# A nanobody against a Lysinibacillus methyltransferase

Target, a class I SAM-dependent methyltransferase from Lysinibacillus: MKPHNFENNLQTYNNPSDYDALYANYQDDLHYIQRYLGTKKDPIIELACGTGRIAIPLATHGIPVFGIDLHEGMIQHAIEKAQKQNVEVQFIVQDCTQLQLPITTKFMYMTGNSFQHFLTNDSQNALLQSVKKNLQPGGEFLFDTRNTILSELSVIDKYEEQTVTSNGEQRITFHREEYNPVTQILTCHAVHQQGGKIYEDFILLRYTYPLEMMRLLQQNGFDLVHLYGTWQKHEFHAQSPSMIVHVRSL

Starting nanobody, numbered sequentially rather than by an antibody scheme: EVQLVESGGGLVQPGGSLTLSCAASGSIFSRYLLAWYRQAPGKKRELVAGINSGGSTNYMDSVKGRFTISRDNAKNSVYLQMNSLRAEDTAVYYCTAEREPPWGGGGPGYWGQGTLVTVSS

Backbone model:
């Protein structure tokens, strides 16, 4: 199987309204960022901003936000959502590895495990160099990624779902998730049956080991400020679900 | 494959407390949104409480302040502490696991067998 590019890896997000419904009650990353920012109103940059789940609330409190995402449909939905809420956010369709923005900032962030969409070492390096270019000296970058829990990744996970679409039509989806330890990529395969038709989606998620992450950050000119296992700032350990990575540009 | 087994149900007087436990078999527990559902006789199943991988919780209105969901990923377990129990809380309680994004929206993929909670004097 040929590796998918970043754009193909986003097919799950082609229904932005469904995305918003899935995330409505889970806002721990937003709360972390709000507490970090406090009363500061300096401009910030959100990478992989999606439909503006974090950018819009922050801008409501007067923070100038640039929201960046490669997915044009997600950005269009984010713009519409911000307009309905009478909130100004500067949403931009760009590749996060090749940012061309009119500002540098003291703080950038990328949440929702979006770091996993950077499937290759080259793309991870390009992302980090792009971030460094847009940070002021001593500026900080915050991101999360799923922790590599080998006992979980060694198991092929298969399950099915049944849903009813907005048309009232039944959809059955068969899921299979399999990890390749050589490439460090989890392949999430979905086969949908709807209205007598069958179609497939794939999501590829790169895992990065903790010591690999530290080397990657150091090689790209970042110093670690914090590493937490959850957005509640629990100490990172082998069974932590996430790496919440907070770094400073050297 | 995850298998879920509930325990801790039983008979309790109004105003009393119970702790429900759910043990998972399998090695993929940390990826899942975990929840408790309940079903009273003749009623639809309803979500009682949920907890995501990061520890964020969601509760139905009638149990807020009385019930607490928690998880221990090292033990592959999820818990529901039920305080100030009322007759209306009588139901079979089910532990569930649902795959967190980028997938989801179809409801829980894994269900336990259920444990009965009866609140009566």
């Amino acid at each position: 199987m040929k590796p998918h590019n970043f754009e193909n890896n986003l097919q799950t997000y082609n229904n932005p309204s469904d995305y918003d419904a899935l995330y409505a009650n889970y806002q721990d990353d937003l709360h972390y960022i709000q507490r970090y920012l406090g009363t500061k109103k300096d401009p910030i940059i959100e990478l992989a901003c999606g439909t503006g789940r974090i950018a819009i609330p922050l801008a409501t409190h007067g923070i100038p936000v640039f929201g960046i995402d490669l997915h044009e449909g997600m950005i269009q939905h984010a713009i519409e959502k911000a307009q309905k809420q009478n909130v100004e956010v500067q949403f931009i369709v760009q590749d996060c590895t090749q940012l061309q923005l009119p500002i540098t900032t003291k703080f950038m962030y990328m949440t929702g495990n979006s770091f996993q969409h950077f499937l290759t070492n080259d793309s991870q390096n390009a992302l980090l160099q792009s971030v460094k270019k847009n940070l002021q000296p001593g500026g900080e970058f915050l991101f999360d990624t799923r922790n590599t829990i080998l006992s979980e990744l060694s198991v092929i996970d298969k399950y099915e779902e049944q849903t009813v679409t907005s048309n009232g039509e039944q959809r059955i989806t068969f899921h299979r998730e399999e990890y390749n330890p050589v490439t460090q990529i989890l392949t999430c395969h979905a086969v949908h049956q709807q209205g007598g038709k069958i179609y497939e989606d794939f999501i590829l998620l790169r895992y990065t080991y903790p010591l690999e992450m530290m080397r990657l950050l150091q090689q790209n000119g970042f110093d670690l400020v914090h590493l937490y296992g959850t957005w509640q700032k629990h100490e990172f350990h082998a069974q932590s679900p996430s790496m919440i990575v907070h770094v400073r540009s050297l | 494959e995850v298998q879920l087994v509930e325990s801790g149900g039983g008979l309790v007087q109004p105003g009393g407390s119970l702790t429900l436990s759910c043990a998972a078999s399998g090695s993929i527990f940390s990826r899942y949104l975990l929840a408790w559902y309940r079903q009273a006789p003749g009623k639809k199943r309803e979500l009682v409480a949920g907890i995501n991988s990061g520890g964020s919780t969601n509760y139905m209105d009638s149990v807020k302040g009385r019930f607490t969901i928690s998880r221990d990923n090292a033990k592959n377990s999820v818990y529901l502490q039920m305080n100030s129990l009322r007759a209306e809380d009588t139901a079979v309680y089910y532990c569930t696991a649902e795959r967190e994004p980028p997938w989801g929206g179809g409801g829980p993929g894994y269900w336990g067998q259920g444990t009965l909670v009866t609140v009566s004097s």

Every structure and binding outcome here is a computer model's prediction, not a measurement.

## CDR2 and CDR3

Q: The first step replaces G with L at position 55 in CDR2, where glycine only grazes target D28 and Q232. Is predicted binding diminished?

A: No, it is enhanced, and this variant becomes the running best. L55 rests against target T230, probably supplying contact surface that glycine lacks.

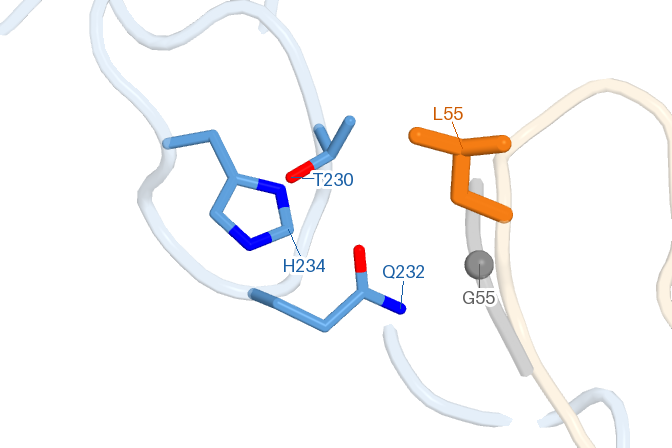
G to L at position 55, with the old residue gray, the new one orange, and target T230, Q232 and H234 blue. Only one of the repeated predictions is pictured each time, with dashes for its possible hydrogen bonds; only those that persist from model to model count as bonds in the text.

Q: Binder R99 salt-bridges target E177 and both contacts and hydrogen-bonds target Y159, while the G107 backbone hydrogen-bonds target Y19. Does R to G at position 99, with G to Y at 107, affect predicted binding at all?

A: Yes, it weakens it greatly. No reliable pose emerges. Losing arginine's interactions is a plausible cause, though the bulky tyrosine may contribute.

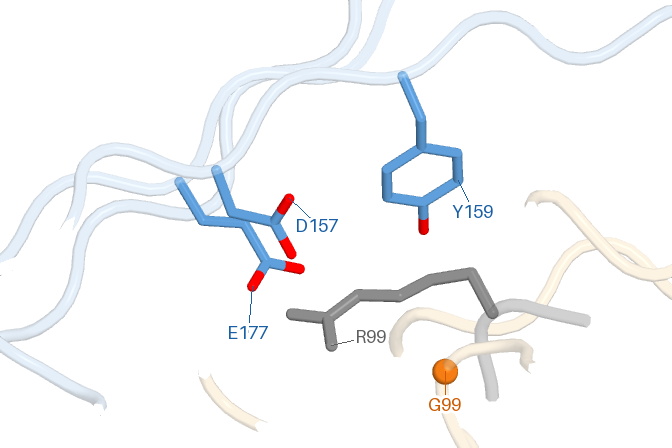
R to G at position 99, with target D157, Y159 and E177.

Q: Binder S53 skims target P241, while S56 touches target Y26 and hydrogen-bonds D28 and Q232. Can S to Q at position 53, with S to R at 56, be regarded as beneficial?

A: No, the pair is predicted to be detrimental. The pose is uncertain, so crowding by the longer side chains is only a guess.

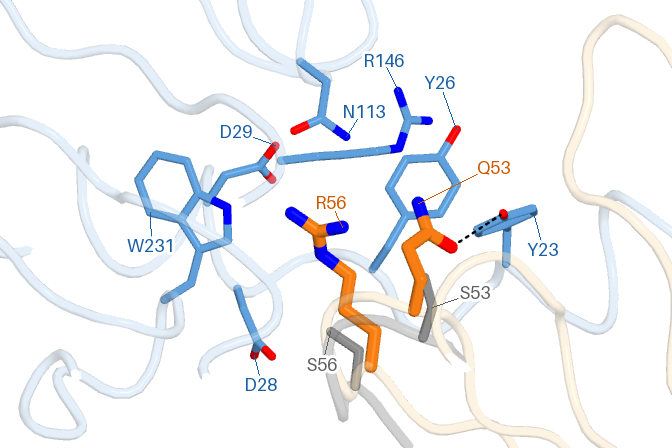
S to Q at position 53 and S to R at 56, with target Y26, D28 and R146.

Q: This step combines S to H at position 56, the same serine, with G to I at 105, which brushes target Y19 and E161. Is it true, as my colleague thinks, that predicted binding is poorer than the running best's?

A: Yes, it is poorer. H56 still hydrogen-bonds target D28 and touches N25, while I105 hardly reaches target E161. The pose shifts, separating binder L33 and N52 from target Y26, a loss that new contacts nearby apparently fail to offset.

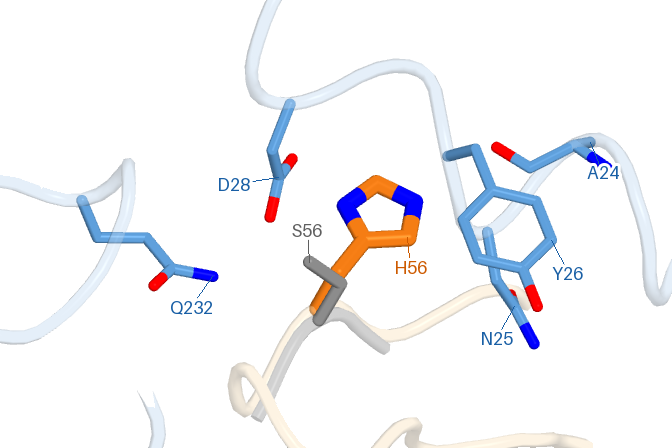
S to H at position 56, with target N25, Y26, D28 and Q232.

## CDR1 and the neighboring loops

Q: Binder R31 salt-bridges target E177, and N58 lies against target L22, N25 and Y26, hydrogen-bonding N25. With R to S at position 31 and N to G at 58, is the nanobody expected to bind less well?

A: Yes, less well. There is no dependable pose. Both replacements remove side chains that made polar interactions, and either could be responsible.

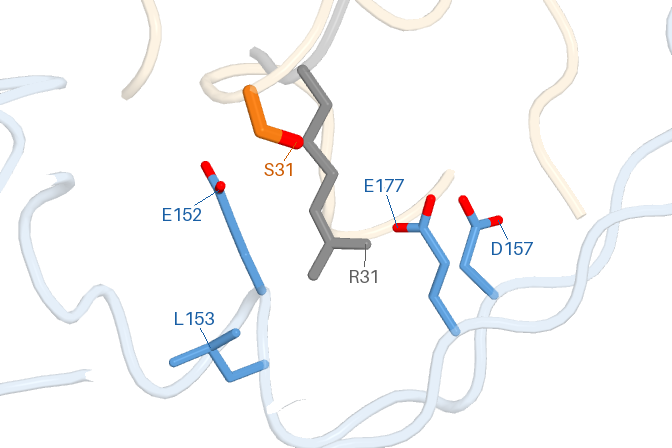
R to S at position 31, with target E152, D157 and E177.

Q: In the running best, I28 has no lasting contact with the target. Is predicted binding diminished by I to N at position 28?

A: No, it is enhanced, and N28 joins L55 in the running best. N28 touches target E152 and hydrogen-bonds its backbone, while binder S27 gains a hydrogen bond to target D157. An amide seems to suit this acidic patch better than a hydrocarbon does.

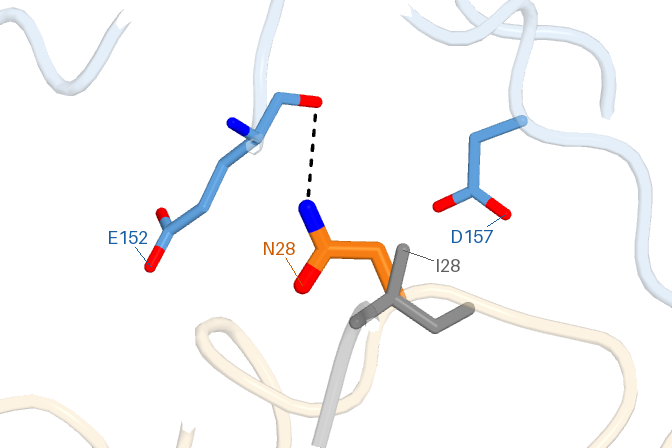
I to N at position 28, with target E152 and D157.

Q: Binder G109 in CDR3 also lacks a consistent partner. Does G to T at position 109 do anything to predicted binding?

A: Not really; it is neutral and is not kept. The pose shifts and T109 meets target Y159, but the added contact brings no evident gain.

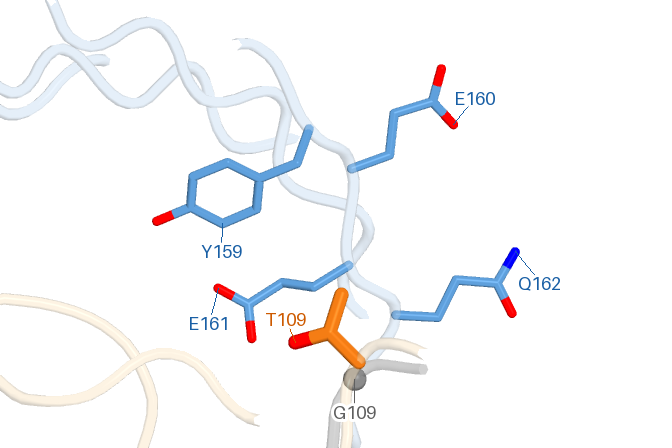
G to T at position 109, with target Y159, E160 and E161.

## Around target N25 and Y26

Q: The backbone of binder I51 hydrogen-bonds target Y26. Can I to W at position 51 be considered beneficial?

A: No, it is predicted to be highly detrimental, leaving no trustworthy pose. Since the original contact uses the backbone, the large ring may act indirectly by distorting CDR2.

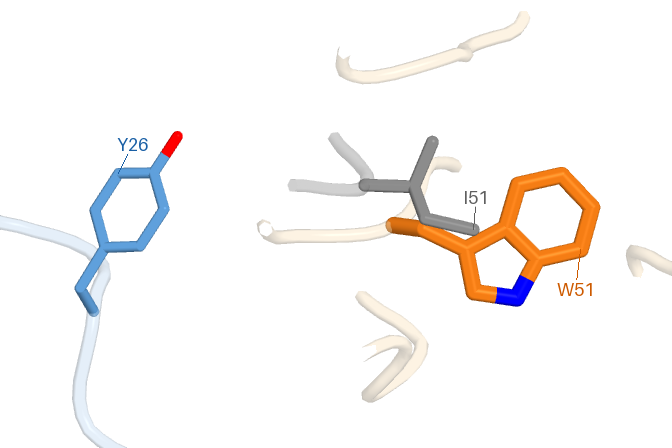
I to W at position 51, with target Y26.

Q: Binder N52 leans on target Y26. My colleague expects N to L at position 52 to bind more poorly than the running best. Do you agree?

A: No, predicted binding is comparable, and N52 stays. L52 touches target Y23 as well as Y26, but the pose shifts and binder R99 loses a salt bridge to target D157. Gains and losses may cancel.

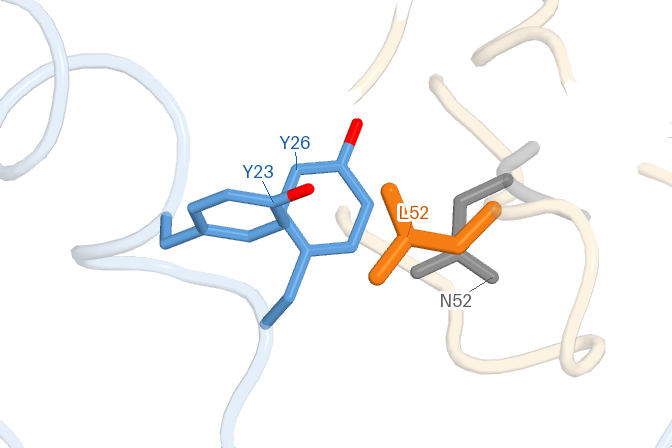
N to L at position 52, with target Y23 and Y26.

Q: Binder N52 and N58 both touch target Y26, and N58 hydrogen-bonds target N25. Does the variant with N to I at position 52 and N to L at 58 bind less well?

A: Yes, far less well in the prediction, with no credible pose. Neither new side chain can hydrogen-bond, which may matter, but this step cannot separate their effects.

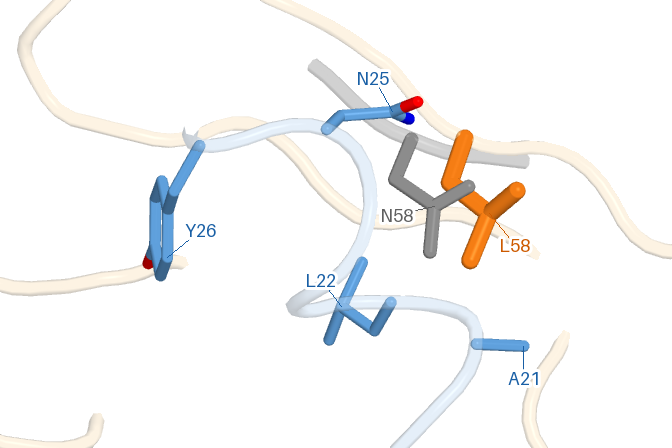
N to L at position 58, with target L22, N25 and Y26.

Q: Binder W103 nestles among target H175, C188, A190, D201 and I203. Is predicted binding diminished by W to P at position 103 together with N to W at 58, the partner of target N25 and Y26?

A: Yes, severely. In a shifted pose, W58 meets target A21 and L22, and P103 meets target E161. Both positions lose their original partners, which likely explains the drop.

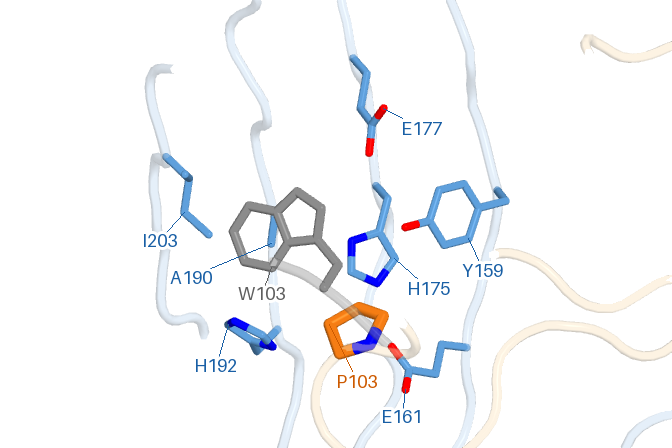
W to P at position 103, with target E161, H175, A190 and I203.

Q: Does N to L at position 58 alone, replacing the amide that hydrogen-bonds target N25, change predicted binding at all?

A: Yes, it weakens it greatly. L58 touches target L22, N25 and Y26, but the hydrogen bond is gone, as are CDR3 contacts with target R146, D157 and D201. Leucine is close to asparagine in size, so polarity appears to matter here.

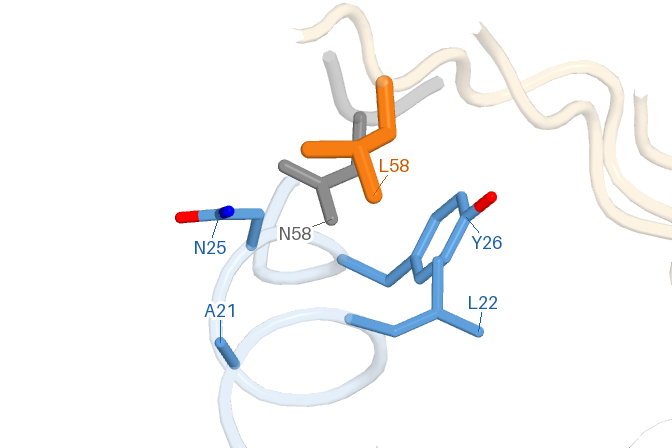
N to L at position 58, with target A21, L22, N25 and Y26.

## The CDR3 tip and the polar contacts of CDR1 and CDR2

Q: The backbones of binder P101 and G105 hydrogen-bond target R146 and Y19, respectively. Can P to S at position 101, with G to M at 105, be regarded as beneficial?

A: Yes, the pair is predicted to be beneficial, and both enter the running best. S101 contacts target Y159, and M105 contacts target L22. The pose shifts, adding hydrogen bonds from binder S53 to target R146 and from the L55 backbone to target Q232. A freer loop, methionine's hydrophobic contact, or both could be responsible.

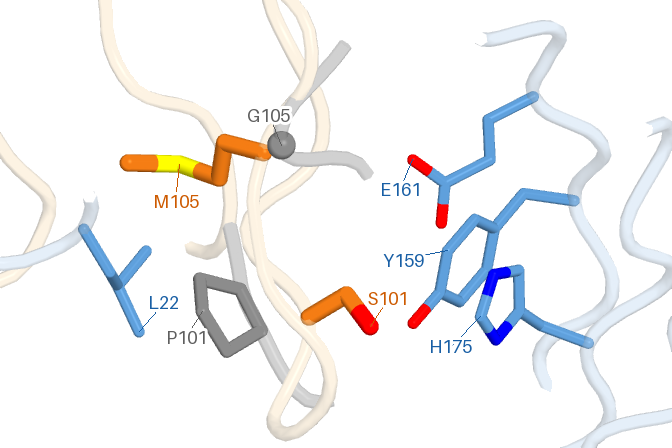
P to S at position 101 and G to M at 105, the old binder laid onto the new pose, with target L22, Y159, E161 and H175.

Q: Binder N28 now hydrogen-bonds target E152 and D157, and S53 hydrogen-bonds target R146. My colleague thinks N to V at position 28, with S to K at 53, gives poorer binding. What is your opinion?

A: Your colleague is right: predicted binding is far poorer. V28 touches target E152 without the hydrogen bonds, and the pose shifts. K53 reaches target P241 but brings positive charge close to R146. Lost bonds and repulsion may both contribute.

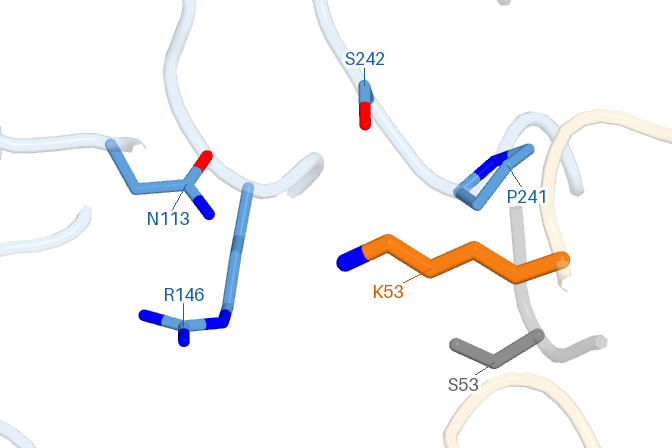
S to K at position 53, with target R146 and P241.

Q: Binder W103 now fills a site that includes target T12, H175, C188, A190, H192, F202 and I203, and hydrogen-bonds D201. With W to R at position 103, is the nanobody expected to bind less well?

A: Yes, less well. R103 salt-bridges target D201, hydrogen-bonds the C188 backbone and touches A190 and I203. These interactions apparently cannot replace the broad surface of the aromatic ring.

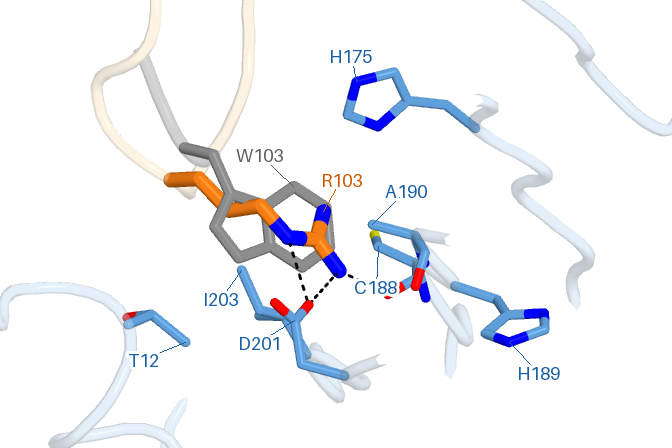
W to R at position 103, with target C188, A190, D201 and I203.

Q: Binder S101 lies against target Y159, and W103 occupies the site just described. Is predicted binding diminished by S to Y at position 101 with W to G at 103?

A: Yes, sharply. Y101 only grazes target E177, G103 scarcely reaches target T12, and the pose shifts. Emptying the tryptophan's site is a likely cause, although tyrosine's share is unknown.

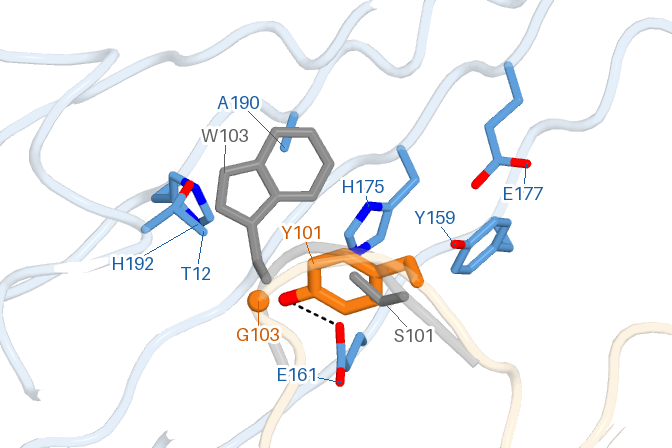
S to Y at position 101 and W to G at 103, with target T12, Y159, H175 and E177.

Q: Binder S30 hydrogen-bonds target E152, while S56 touches target Y26 and hydrogen-bonds D28. Does S to T at both positions 30 and 56 do anything to predicted binding?

A: Yes, it weakens it greatly. The threonines touch those same residues, but both hydrogen bonds disappear. The added methyl groups may turn the hydroxyls away from their partners, though neither position is tested alone.

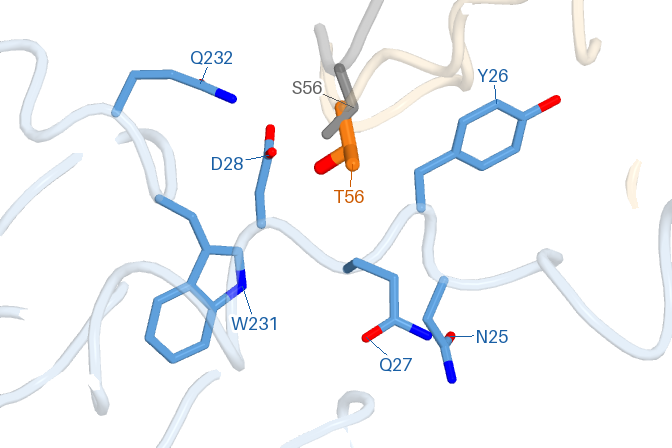
S to T at position 56, with target Y26, D28 and Q232.

## The whole interface

The overall best carries G to L at position 55, I to N at 28, P to S at 101 and G to M at 105. Its interface is modelled with confidence, and it is predicted to bind far better than the start.

Its sequence: EVQLVESGGGLVQPGGSLTLSCAASGSNFSRYLLAWYRQAPGKKRELVAGINSGLSTNYMDSVKGRFTISRDNAKNSVYLQMNSLRAEDTAVYYCTAERESPWGMGGPGYWGQGTLVTVSS

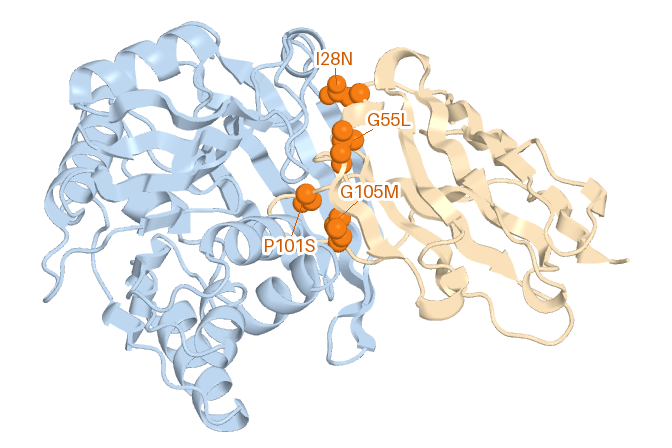
The whole final complex, with the target pale blue, the binder pale orange and side chains that differ from the start as orange spheres.

In CDR3, the predictions favor tryptophan at 103 against the target's strands, and serine at 101 together with methionine at 105. They also favor keeping binder R31 and R99 near target E177, although each is replaced only alongside another residue.

In CDR1 and CDR2, they favor leucine at 55 against target T230, and otherwise mostly compact polar side chains: asparagine at 28 by target E152 and D157, and at 58 by target N25 and Y26. Paired replacements suggest keeping the hydrogen-bonding serines at 30, 53 and 56.

Leucine at 52 and threonine at 109 appear merely tolerated. The predictions argue against tryptophan at 51, leucine at 58, giving up the ring at 103 and, less certainly, placing lysine beside target R146.